# Binder mutations at the surface of a Brevibacillus C39 family peptidase

Target, a C39 family peptidase from Brevibacillus (possibly a single domain): MKGFEQETSYWCGPATVKQVLHYINGSSKSQKSYAKELGTTTDGTDFSLIDDVLNDNQSKNKYVYTTHDSDQKYKFLDKIEYGIEHDYPVVLDLSIKPEYMPLYKKAVKGHILNASGYDWRDWELRLTDPFDQGGRGVTLGNTWHPADGVWKQIKIILEVQSFGNRHPWGLLASRM

Starting minibinder, 80 residues: HLTRDQKFFNVYRRVSRAVEALLAELGNPSDEQTVSAVRELVKTFTPEEKRIFRMLLDQGRAYLAYMATPEGQERARRGQ

Predicted complex (target, then binder):
Amino acid sequence: MKGFEQETSYWCGPATVKQVLHYINGSSKSQKSYAKELGTTTDGTDFSLIDDVLNDNQSKNKYVYTTHDSDQKYKFLDKIEYGIEHDYPVVLDLSIKPEYMPLYKKAVKGHILNASGYDWRDWELRLTDPFDQGGRGVTLGNTWHPADGVWKQIKIILEVQSFGNRHPWGLLASRM
Amino acid sequence: HLTRDQKFFNVYRRVSRAVEALLAELGNPSDEQTVSAVRELVKTFTPEEKRIFRMLLDQGRAYLAYMATPEGQERARRGQ
Repeated sequence: MKGFEQETSYWCGPATVKQVLHYINGSSKSQKSYAKELGTTTDGTDFSLIDDVLNDNQSKNKYVYTTHDSDQKYKFLDKIEYGIEHDYPVVLDLSIKPEYMPLYKKAVKGHILNASGYDWRDWELRLTDPFDQGGRGVTLGNTWHPADGVWKQIKIILEVQSFGNRHPWGLLASRM
Repeated sequence: HLTRDQKFFNVYRRVSRAVEALLAELGNPSDEQTVSAVRELVKTFTPEEKRIFRMLLDQGRAYLAYMATPEGQERARRGQ
């Protein structure tokens, strides 16, 4: 997946939006343009606004906001696979720790990037990270990480909606 | 060669995707016709697949209950 290095230390949101829309559309606006749409400040990007901006800039599918409880690892992994298999990269909000993602030498709090690949044989996820930690060129772009490590640090994802309602299992459970 | 995670994830995906595909095809999961179609699908499941189906229903029910609270609505919107 084509990566774009974040132009400032607080633009992981705008850069990730640019990466995803560039993949989907074959073209994209500047990171500055997406920073304006997202209302990004020196405090970063409000993750809750990213789905609206993605859906305003492509109409082939709908990104939806999803949280996961500690017992939902396989739901998380399945949604990652589904998005990637349908050419809709999955946007992640991670609290990165080197313990779980060793390519990072320092923690990165509240980091926004996207998943772009999976390997269930090696139990890994490929992430596309706009952040070059310490200018080392090690974390930037497409890198592989332990799937369990990514899961341990995940807060929220944006996934493509696979059906026409927002809470299919909950609605189903109410009638069964 | 397959780990416990790989084995469980394979069964999980089979159940989750089969049910979600049926719901997407038939539309509103609140409809009795849709519920009946899901029940017919579940009759084809192994005991392990049925257990995972029940787990997914329980998780969906808990999610809706949490989302009905002010805290749940704010957390889902804010992503925290």

The site had two main parts. Target Tyr74, Leu77, Trp120 and Trp123, bordered by Lys73, Asp78 and Glu81, met the beginning of binder helix 1. A largely hydrophobic target stretch from Phe163 to Met176 met the rest of that helix and binder helices 2 and 3.

All structures and binding outcomes here were computed, and none was measured. Each variant was built on and compared with the best design up to that point, called the working design. All mutations were in the binder.

## 1. p.Phe8Met and p.Val19Leu

In helix 1, binder Phe8 lay against target Tyr74, and binder Val19 against target Trp169. The variant was predicted to bind far better and became the working design.

Met8 kept the Tyr74 contact. The pose shifted: Leu19 reached target Phe163 and Pro168, while binder Tyr12 and Val15 replaced binder Glu20 against Trp169. Fuller hydrophobic packing probably helped, though neither mutation was tested alone.

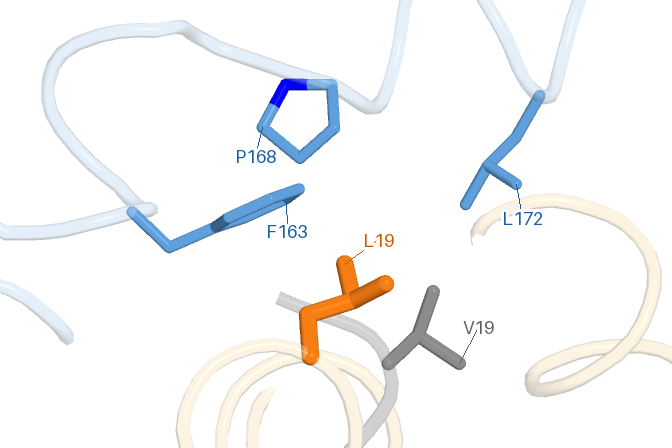
p.Val19Leu near target Phe163, Pro168 and Leu172, with the old binder overlaid on the new pose (old side chain gray, new orange, target blue). Throughout, dashed lines are the polar contacts of just the one model drawn; the text follows the consensus of the predictions, so the two can differ.

## 2. p.Val35Leu and p.Gly60Glu

Binder Val35, in helix 2, contacted target Leu171, Arg175 and Met176, while binder Gly60, in helix 3, only grazed target Ala173. A better predicted binder resulted, and both mutations were carried forward.

Leu35 kept the same partners. Glu60 formed a salt bridge with target Lys75 and lay against target Trp169, Gly170 and Ala173. Either the larger hydrophobic residue or the added side chain at position 60 could have supplied the gain.

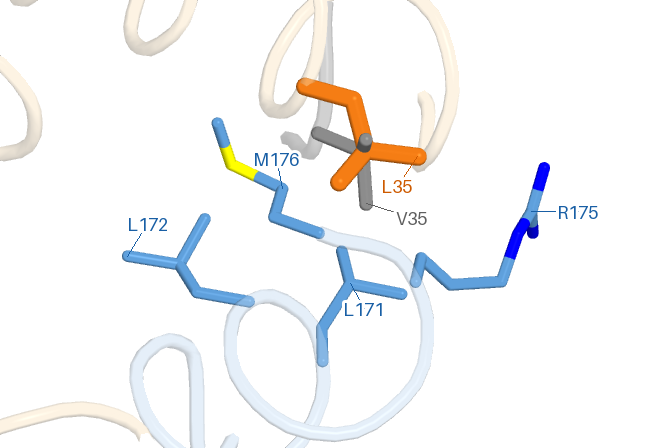
p.Val35Leu with target Leu171, Leu172, Arg175 and Met176.

## 3. p.Arg4Met and p.Ser16Thr

In helix 1, binder Arg4 brushed target Tyr74, and binder Ser16 hydrogen-bonded to target Asp78. This variant was predicted to bind far worse and was discarded.

Met4 remained peripheral, and Thr16 lost the hydrogen bond. Binder Tyr12 and Val15 left target Trp169, while binder Leu19 traded target Pro168 for Trp169. This rearrangement may have caused the loss, but could not be assigned to either mutation.

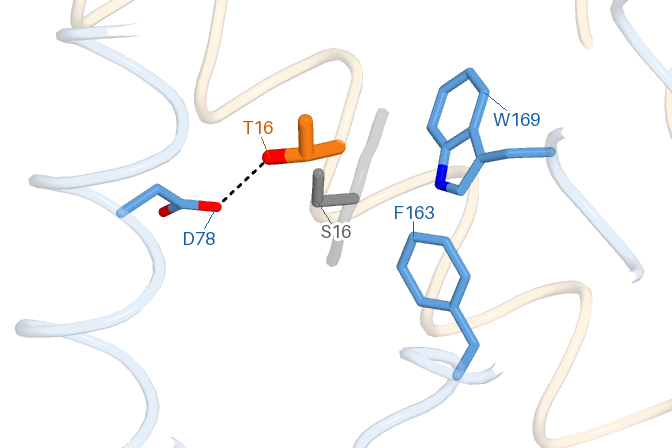
p.Ser16Thr with target Asp78, Phe163 and Trp169.

## 4. p.Ser16Thr, p.Ala18Val, p.Thr34Trp and p.Glu74Ala

Binder Ser16 hydrogen-bonded to target Asp78, and binder Thr34, in helix 2, touched target Leu171. Binder Ala18 (helix 1) and Glu74 (helix 4) had no stable target contacts. The combination was a better predicted binder, and all four mutations entered the working design.

Trp34 spread across target Phe163, Arg166, Pro168 and Leu171, and binder Asp31 gained a salt bridge to Arg166. Thr16 now contacted Phe163 and hydrogen-bonded to target Trp169; Val18 and Ala74 stayed off the interface. The broad indole ring was a plausible source of the gain. Thr16 had also appeared in variant 3, so its value apparently depended on the accompanying mutations.

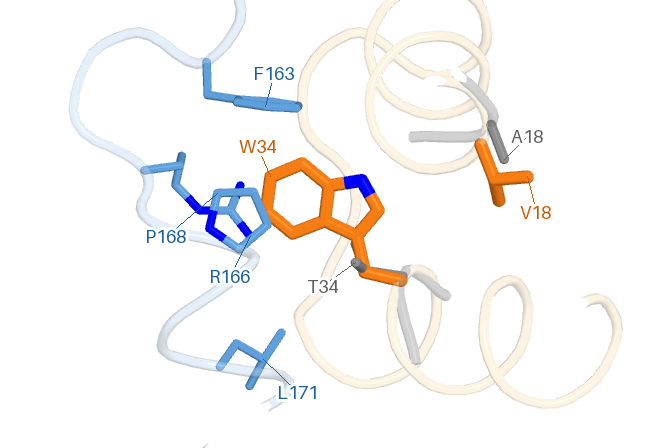
p.Thr34Trp and p.Ala18Val, shown with target Phe163, Arg166, Pro168 and Leu171.

## 5. p.Gln6Asn and p.Arg17His

In helix 1, binder Gln6 hydrogen-bonded to the backbone of target Trp120 and Arg121 and touched target Trp123. Binder Arg17 formed salt bridges with target Asp78 and Glu81. Predicted binding was worse, so the working design stood.

Asn6 no longer reached Arg121, and His17 made only a hydrogen bond to Glu81. Both replacements were shorter, and histidine, being mostly uncharged, probably suited the acidic patch less well.

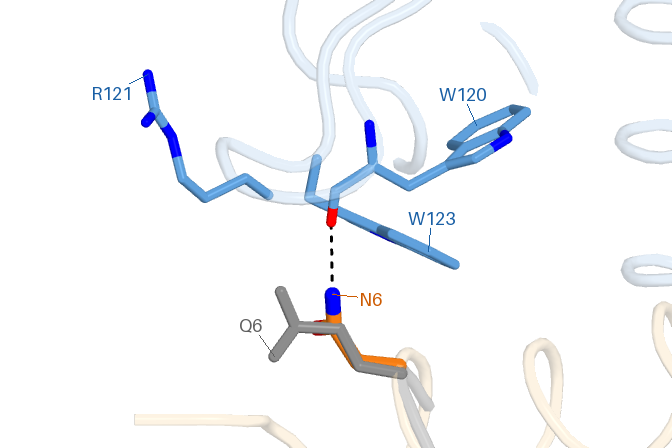
p.Gln6Asn with target Trp120, Arg121 and Trp123.

## 6. p.Tyr12Met and p.Asn28Tyr

Binder Tyr12, in helix 1, rested on target Tyr74, Lys75, Asp78 and Trp169, and binder Asn28, in the following loop, hydrogen-bonded to target Arg166. The pair gave a poorer predicted binder and was not kept.

Met12 lost Lys75, and Tyr28 found no lasting partner. A flexible methionine may have filled the space between the two parts of the site less well than a ring, although the lost hydrogen bond could also have contributed.

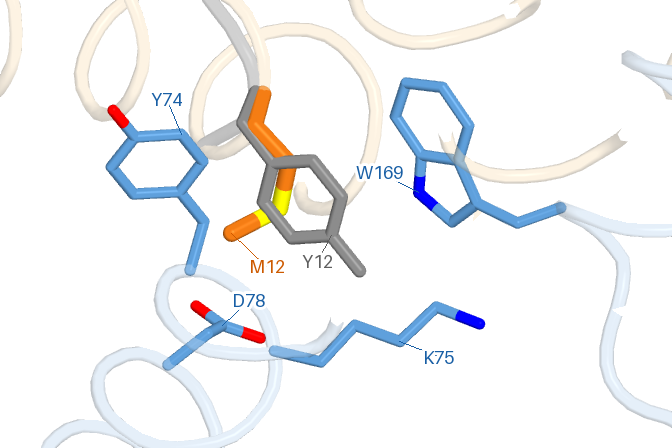
p.Tyr12Met with target Tyr74, Lys75, Asp78 and Trp169.

## 7. p.Thr16Lys and p.Leu35Ile

Binder Thr16 contacted target Phe163 and hydrogen-bonded to target Trp169. Binder Leu35 by now sat against target Leu171, Leu172, Arg175 and Met176. The variant was a far poorer predicted binder and was dropped.

Lys16 paired with target Asp78, but binder Arg17 lost its own bridge to that residue. The pose shifted, binder Tyr12 and Val15 came off Trp169, and Ile35 retained only Leu171 and Arg175. The new charge pair apparently displaced an existing one without compensating for the disturbed packing.

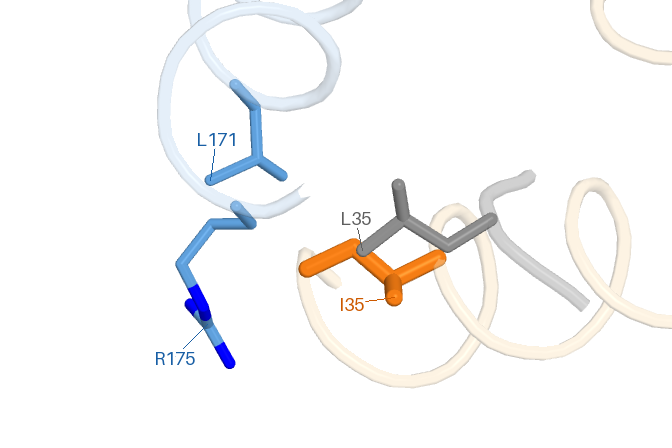
p.Leu35Ile with target Leu171 and Arg175, the old binder overlaid on the new pose.

## 8. p.Pro29Ala and p.Arg75Gln

The backbone of binder Pro29, in the loop before helix 2, hydrogen-bonded to target Arg166. Binder Arg75, in helix 4, formed a salt bridge with target Asp69. This variant was predicted to bind about as well as the working design, which was retained.

Ala29 preserved the backbone bond, which needed no particular side chain. Gln75 only skimmed target His68, Asp69 and Ser70, and binder Asn28 lost its bond to Arg166. Both lost polar interactions therefore seemed dispensable.

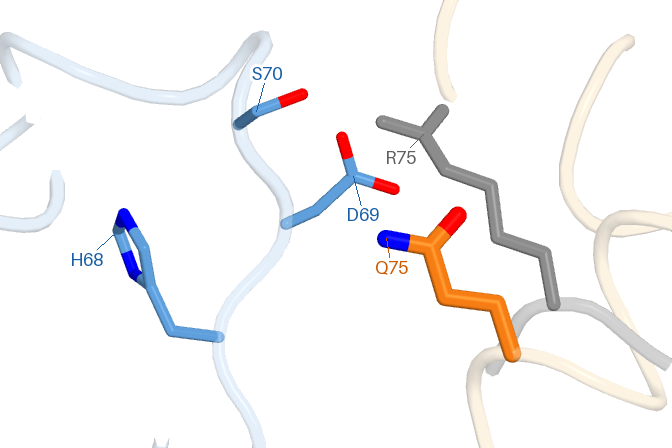
p.Arg75Gln with target His68, Asp69 and Ser70.

## 9. p.Arg39Tyr and p.Glu60Phe

Binder Arg39, in helix 2, lightly touched target Arg175 and Met176. Binder Glu60 bridged to target Lys75 and contacted target Trp169, Gly170 and Ala173. With both replaced, the binder was predicted to bind far worse, and the variant was set aside.

Tyr39 made no stable contact, and Phe60 lay on target His167 and Trp169 without the salt bridge. Binder Thr16 and Leu19 both lost target Phe163, suggesting that the added bulk disturbed packing elsewhere.

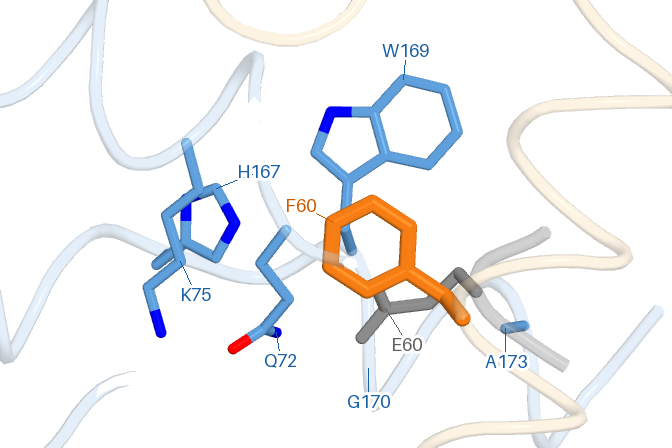
p.Glu60Phe with target Lys75, His167, Trp169, Gly170 and Ala173.

## 10. p.Leu56Val and p.Tyr63Val

In helix 3, binder Leu56 touched target Tyr74 and Trp169, and binder Tyr63 lay on target Asp69 and Gln72. The result, a poorer predicted binder, was not adopted.

Val56 kept only Trp169, and Val63 scarcely reached Asp69. Binder Leu57 also lost Trp169. Valine, short and less favorable in helices, probably left this face underpacked.

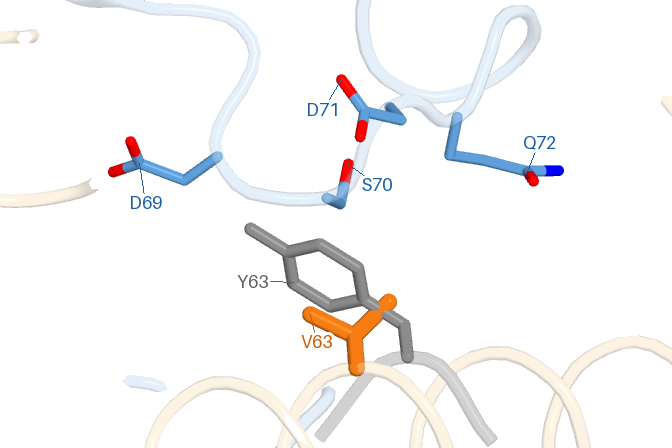
p.Tyr63Val with target Asp69, Ser70, Asp71 and Gln72.

## 11. p.Phe9Trp, p.Arg17Leu, p.Leu19Ala and p.Glu32Lys

Binder Phe9, in helix 1, nestled among target Tyr74, Leu77, Asp78, Trp120 and Trp123, and binder Leu19 met target Phe163 and Pro168. Binder Arg17 bridged to target Asp78 and Glu81, and binder Glu32, in helix 2, to target Arg175. The variant was predicted to bind far worse and went no further.

Trp9 and Ala19 kept their predecessors' partners, whereas Leu17 and Lys32 had none. The lost salt bridges, with a positive charge now near Arg175, were the most visible explanation, though a poorer fit at positions 9 or 19 remained possible.

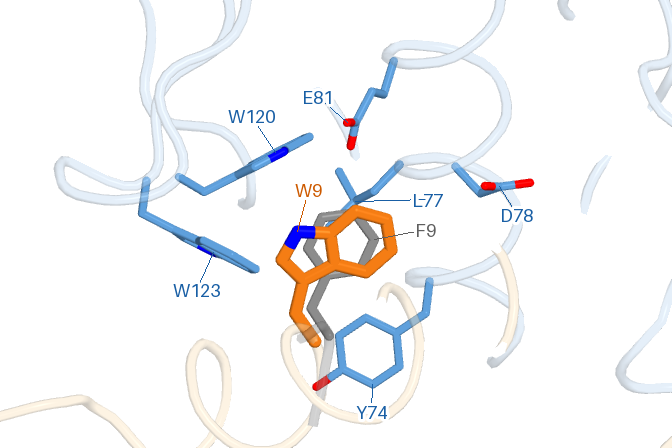
p.Phe9Trp with target Tyr74, Leu77, Asp78, Trp120 and Trp123.

## 12. p.Asp31Val and p.Arg75Lys

Binder Asp31, in helix 2, bridged to target Arg166 and touched target Leu171, while binder Arg75 paired with target Asp69. These mutations produced a far poorer predicted binder and were rejected.

Val31 kept only Leu171, which binder Leu35 lost, and Lys75 merely grazed target Thr67. Because variant 8 had tolerated losing the Asp69 bridge, removal of Asp31 was the likelier cause.

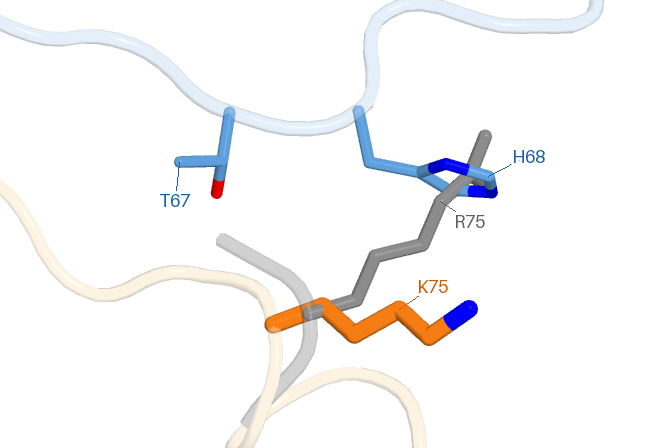
p.Arg75Lys with target Thr67 and His68, the old binder overlaid on the new pose.

## 13. p.Asp5Phe and p.Leu56Trp

Binder Asp5, in helix 1, bridged to target Lys73, hydrogen-bonded to target Tyr74 and touched target Trp123, although it lay near the like-charged target Asp148. Binder Leu56 contacted Tyr74 and target Trp169. Binding was predicted to be far worse, and the working design was unchanged.

Phe5 lay against Lys73, Tyr74, Trp123 and target Leu77 but made neither polar bond. Trp56 gained no partners, and binder Tyr63 lost target Asp69. Relief of the charge repulsion apparently did not offset the missing bonds or possible crowding at position 56.

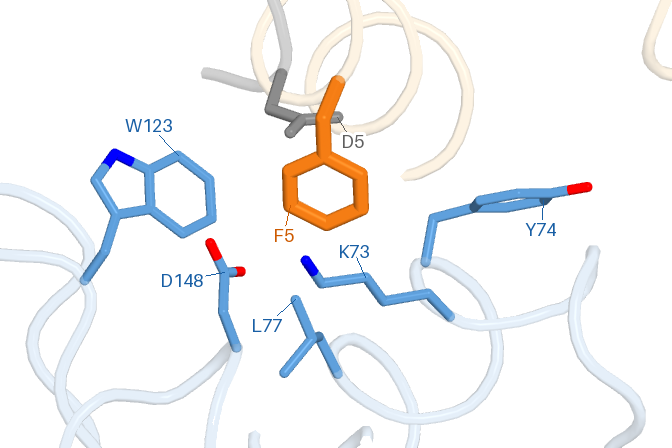
p.Asp5Phe with target Lys73, Tyr74, Leu77, Trp123 and Asp148.

## 14. p.Trp34His and p.Leu35Lys

Binder Trp34 covered target Phe163, Arg166, Pro168 and Leu171, and binder Leu35 met target Leu171, Leu172, Arg175 and Met176. The variant was predicted to bind worse and was not carried forward.

His34 kept only Pro168 and Leu171, and Lys35 only Arg175 and Met176. Binder Asn28 and Pro29 lost their bonds to Arg166. A smaller ring and a positive charge likely matched this hydrophobic, arginine-flanked surface poorly.

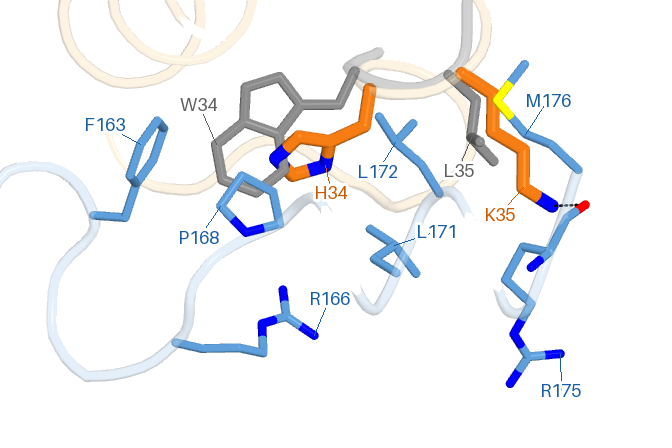
p.Trp34His and p.Leu35Lys with target Phe163, Arg166, Pro168, Leu171, Leu172, Arg175 and Met176.

## 15. p.Arg13Gln, p.Glu20Lys, p.Leu35Gly and p.Glu60Asp

In helix 1, binder Arg13 bridged to target Glu81, and binder Glu20 touched target Tyr82, Ser162 and Phe163 near the like-charged Asp78. Binder Leu35 lay on the target patch around Leu172, and binder Glu60 paired with target Lys75. A far poorer predicted binder emerged and was discarded.

Gln13 hydrogen-bonded to Asp78 and Glu81, while Lys20 and Gly35 lost contact. Asp60 touched target Trp169 and bonded to the target Gly170 backbone but missed Lys75. The pose shifted, pulling binder Tyr12 and Val15 off Trp169. The damage was probably cumulative.

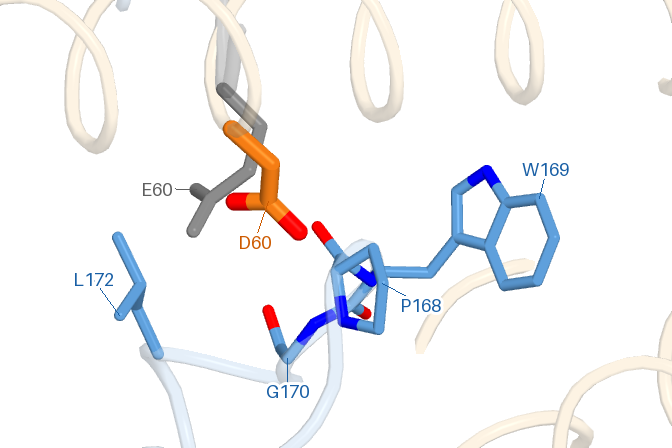
p.Glu60Asp with target Pro168, Trp169, Gly170 and Leu172, the old binder overlaid on the new pose.

## 16. p.Phe53Met and p.Glu60Pro

Binder Phe53, in helix 3, contacted target Trp169, Leu172 and Met176. Binder Glu60 bridged to target Lys75 and touched target Trp169, Gly170 and Ala173. The variant was neither a better nor a poorer predicted binder, and the working design stayed.

Met53 kept only Trp169, and Pro60 had no stable contact, although binder Arg39 gained a hydrogen bond to the target Arg175 backbone. The contacts did not explain this tolerance, especially of a helical proline, but it suggested that the Lys75 bridge was not essential.

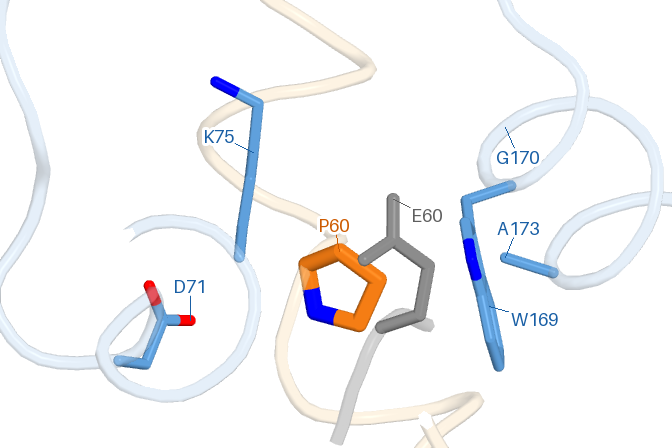
p.Glu60Pro with target Asp71, Lys75, Trp169, Gly170 and Ala173.

## 17. p.Arg13Ala and p.Glu60Met

Binder Arg13 paired with target Glu81, and binder Glu60 with target Lys75. This variant was predicted to bind far worse and was dropped.

Ala13 only brushed Glu81 and target Trp120. Met60 preserved the packing against target Trp169, Gly170 and Ala173 without the bridge, and binder Pro29 and Asp31 lost their bonds to target Arg166. Given variant 16, losing Arg13 was the stronger suspect, though an effect of methionine could not be excluded.

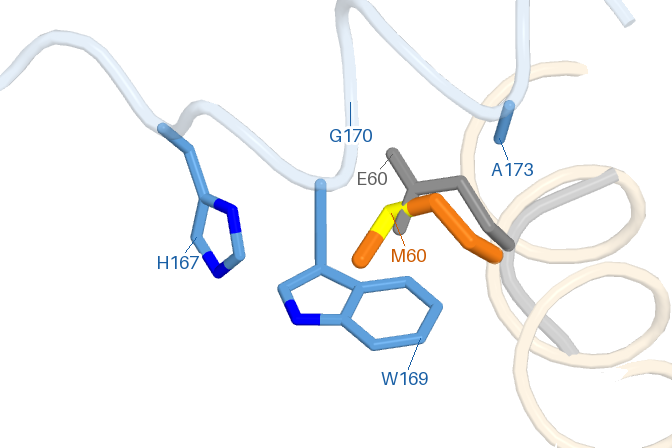
p.Glu60Met with target His167, Trp169, Gly170 and Ala173.

## 18. p.Leu23Ile and p.Glu32His

Binder Leu23, in helix 1, touched target Phe163, and binder Glu32 bridged to target Arg175. The variant was a poorer predicted binder and was not kept.

Ile23 still met Phe163, and binder Tyr12 gained a hydrogen bond to target Trp169, but His32 had no stable partner. As in variant 11, losing the negative charge opposite Arg175 plausibly contributed.

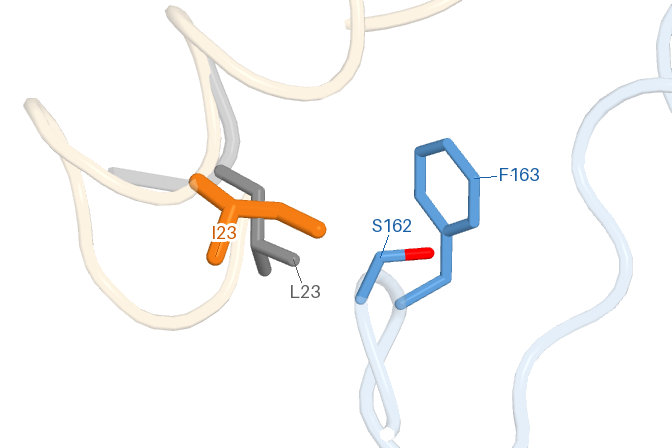
p.Leu23Ile with target Ser162 and Phe163.

## The best design and what the predictions favored

Variant 4 was the best overall, a far better predicted binder than the starting design, with a confidently modelled interface. It carried p.Phe8Met, p.Ser16Thr, p.Ala18Val, p.Val19Leu, p.Thr34Trp, p.Val35Leu, p.Gly60Glu and p.Glu74Ala.

Its sequence: HLTRDQKMFNVYRRVTRVLEALLAELGNPSDEQWLSAVRELVKTFTPEEKRIFRMLLDQERAYLAYMATPEGQARARRGQ

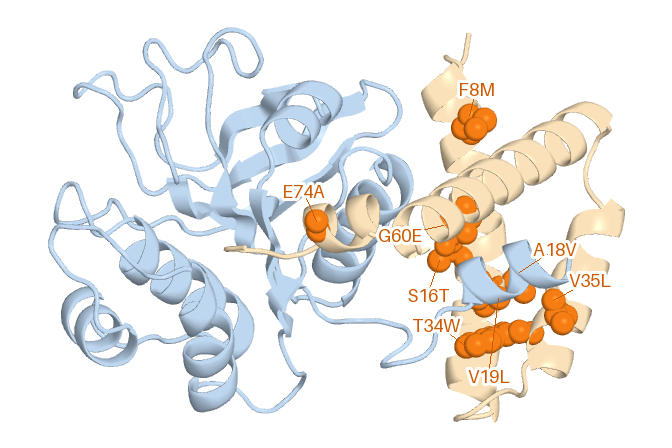
The whole final complex, with the target pale blue, the binder pale orange and side chains differing from the start as orange spheres.

Every variant combined mutations, so preferences at single positions remained inferences. The predictions favored hydrophobic coverage of the target from Phe163 to Met176: binder Tyr12, Val15, Leu56 and Leu57 around target Trp169, leucine at binder 19 against target Phe163 and Pro168, and a large aromatic at binder 34 beside leucine at 35. Binder Phe9 occupied the target patch of Tyr74, Leu77, Trp120 and Trp123 in every working design.

Around this packing, they favored complementary polar residues: binder Asp5 against target Lys73, a long amide at binder 6 for the target Trp120–Arg121 backbone, arginines at binder 13 and 17 against target Glu81 and Asp78, and acids at binder 31 and 32 against target Arg166 and Arg175. The salt bridges from binder 60 and 75 appeared less important.

The predictions disfavored variants that removed the favored charges, shortened well-packed side chains in most cases, put isoleucine, lysine or glycine at binder 35, added aromatic bulk at binder 56 or 60, or drew binder Tyr12 and Val15 away from target Trp169.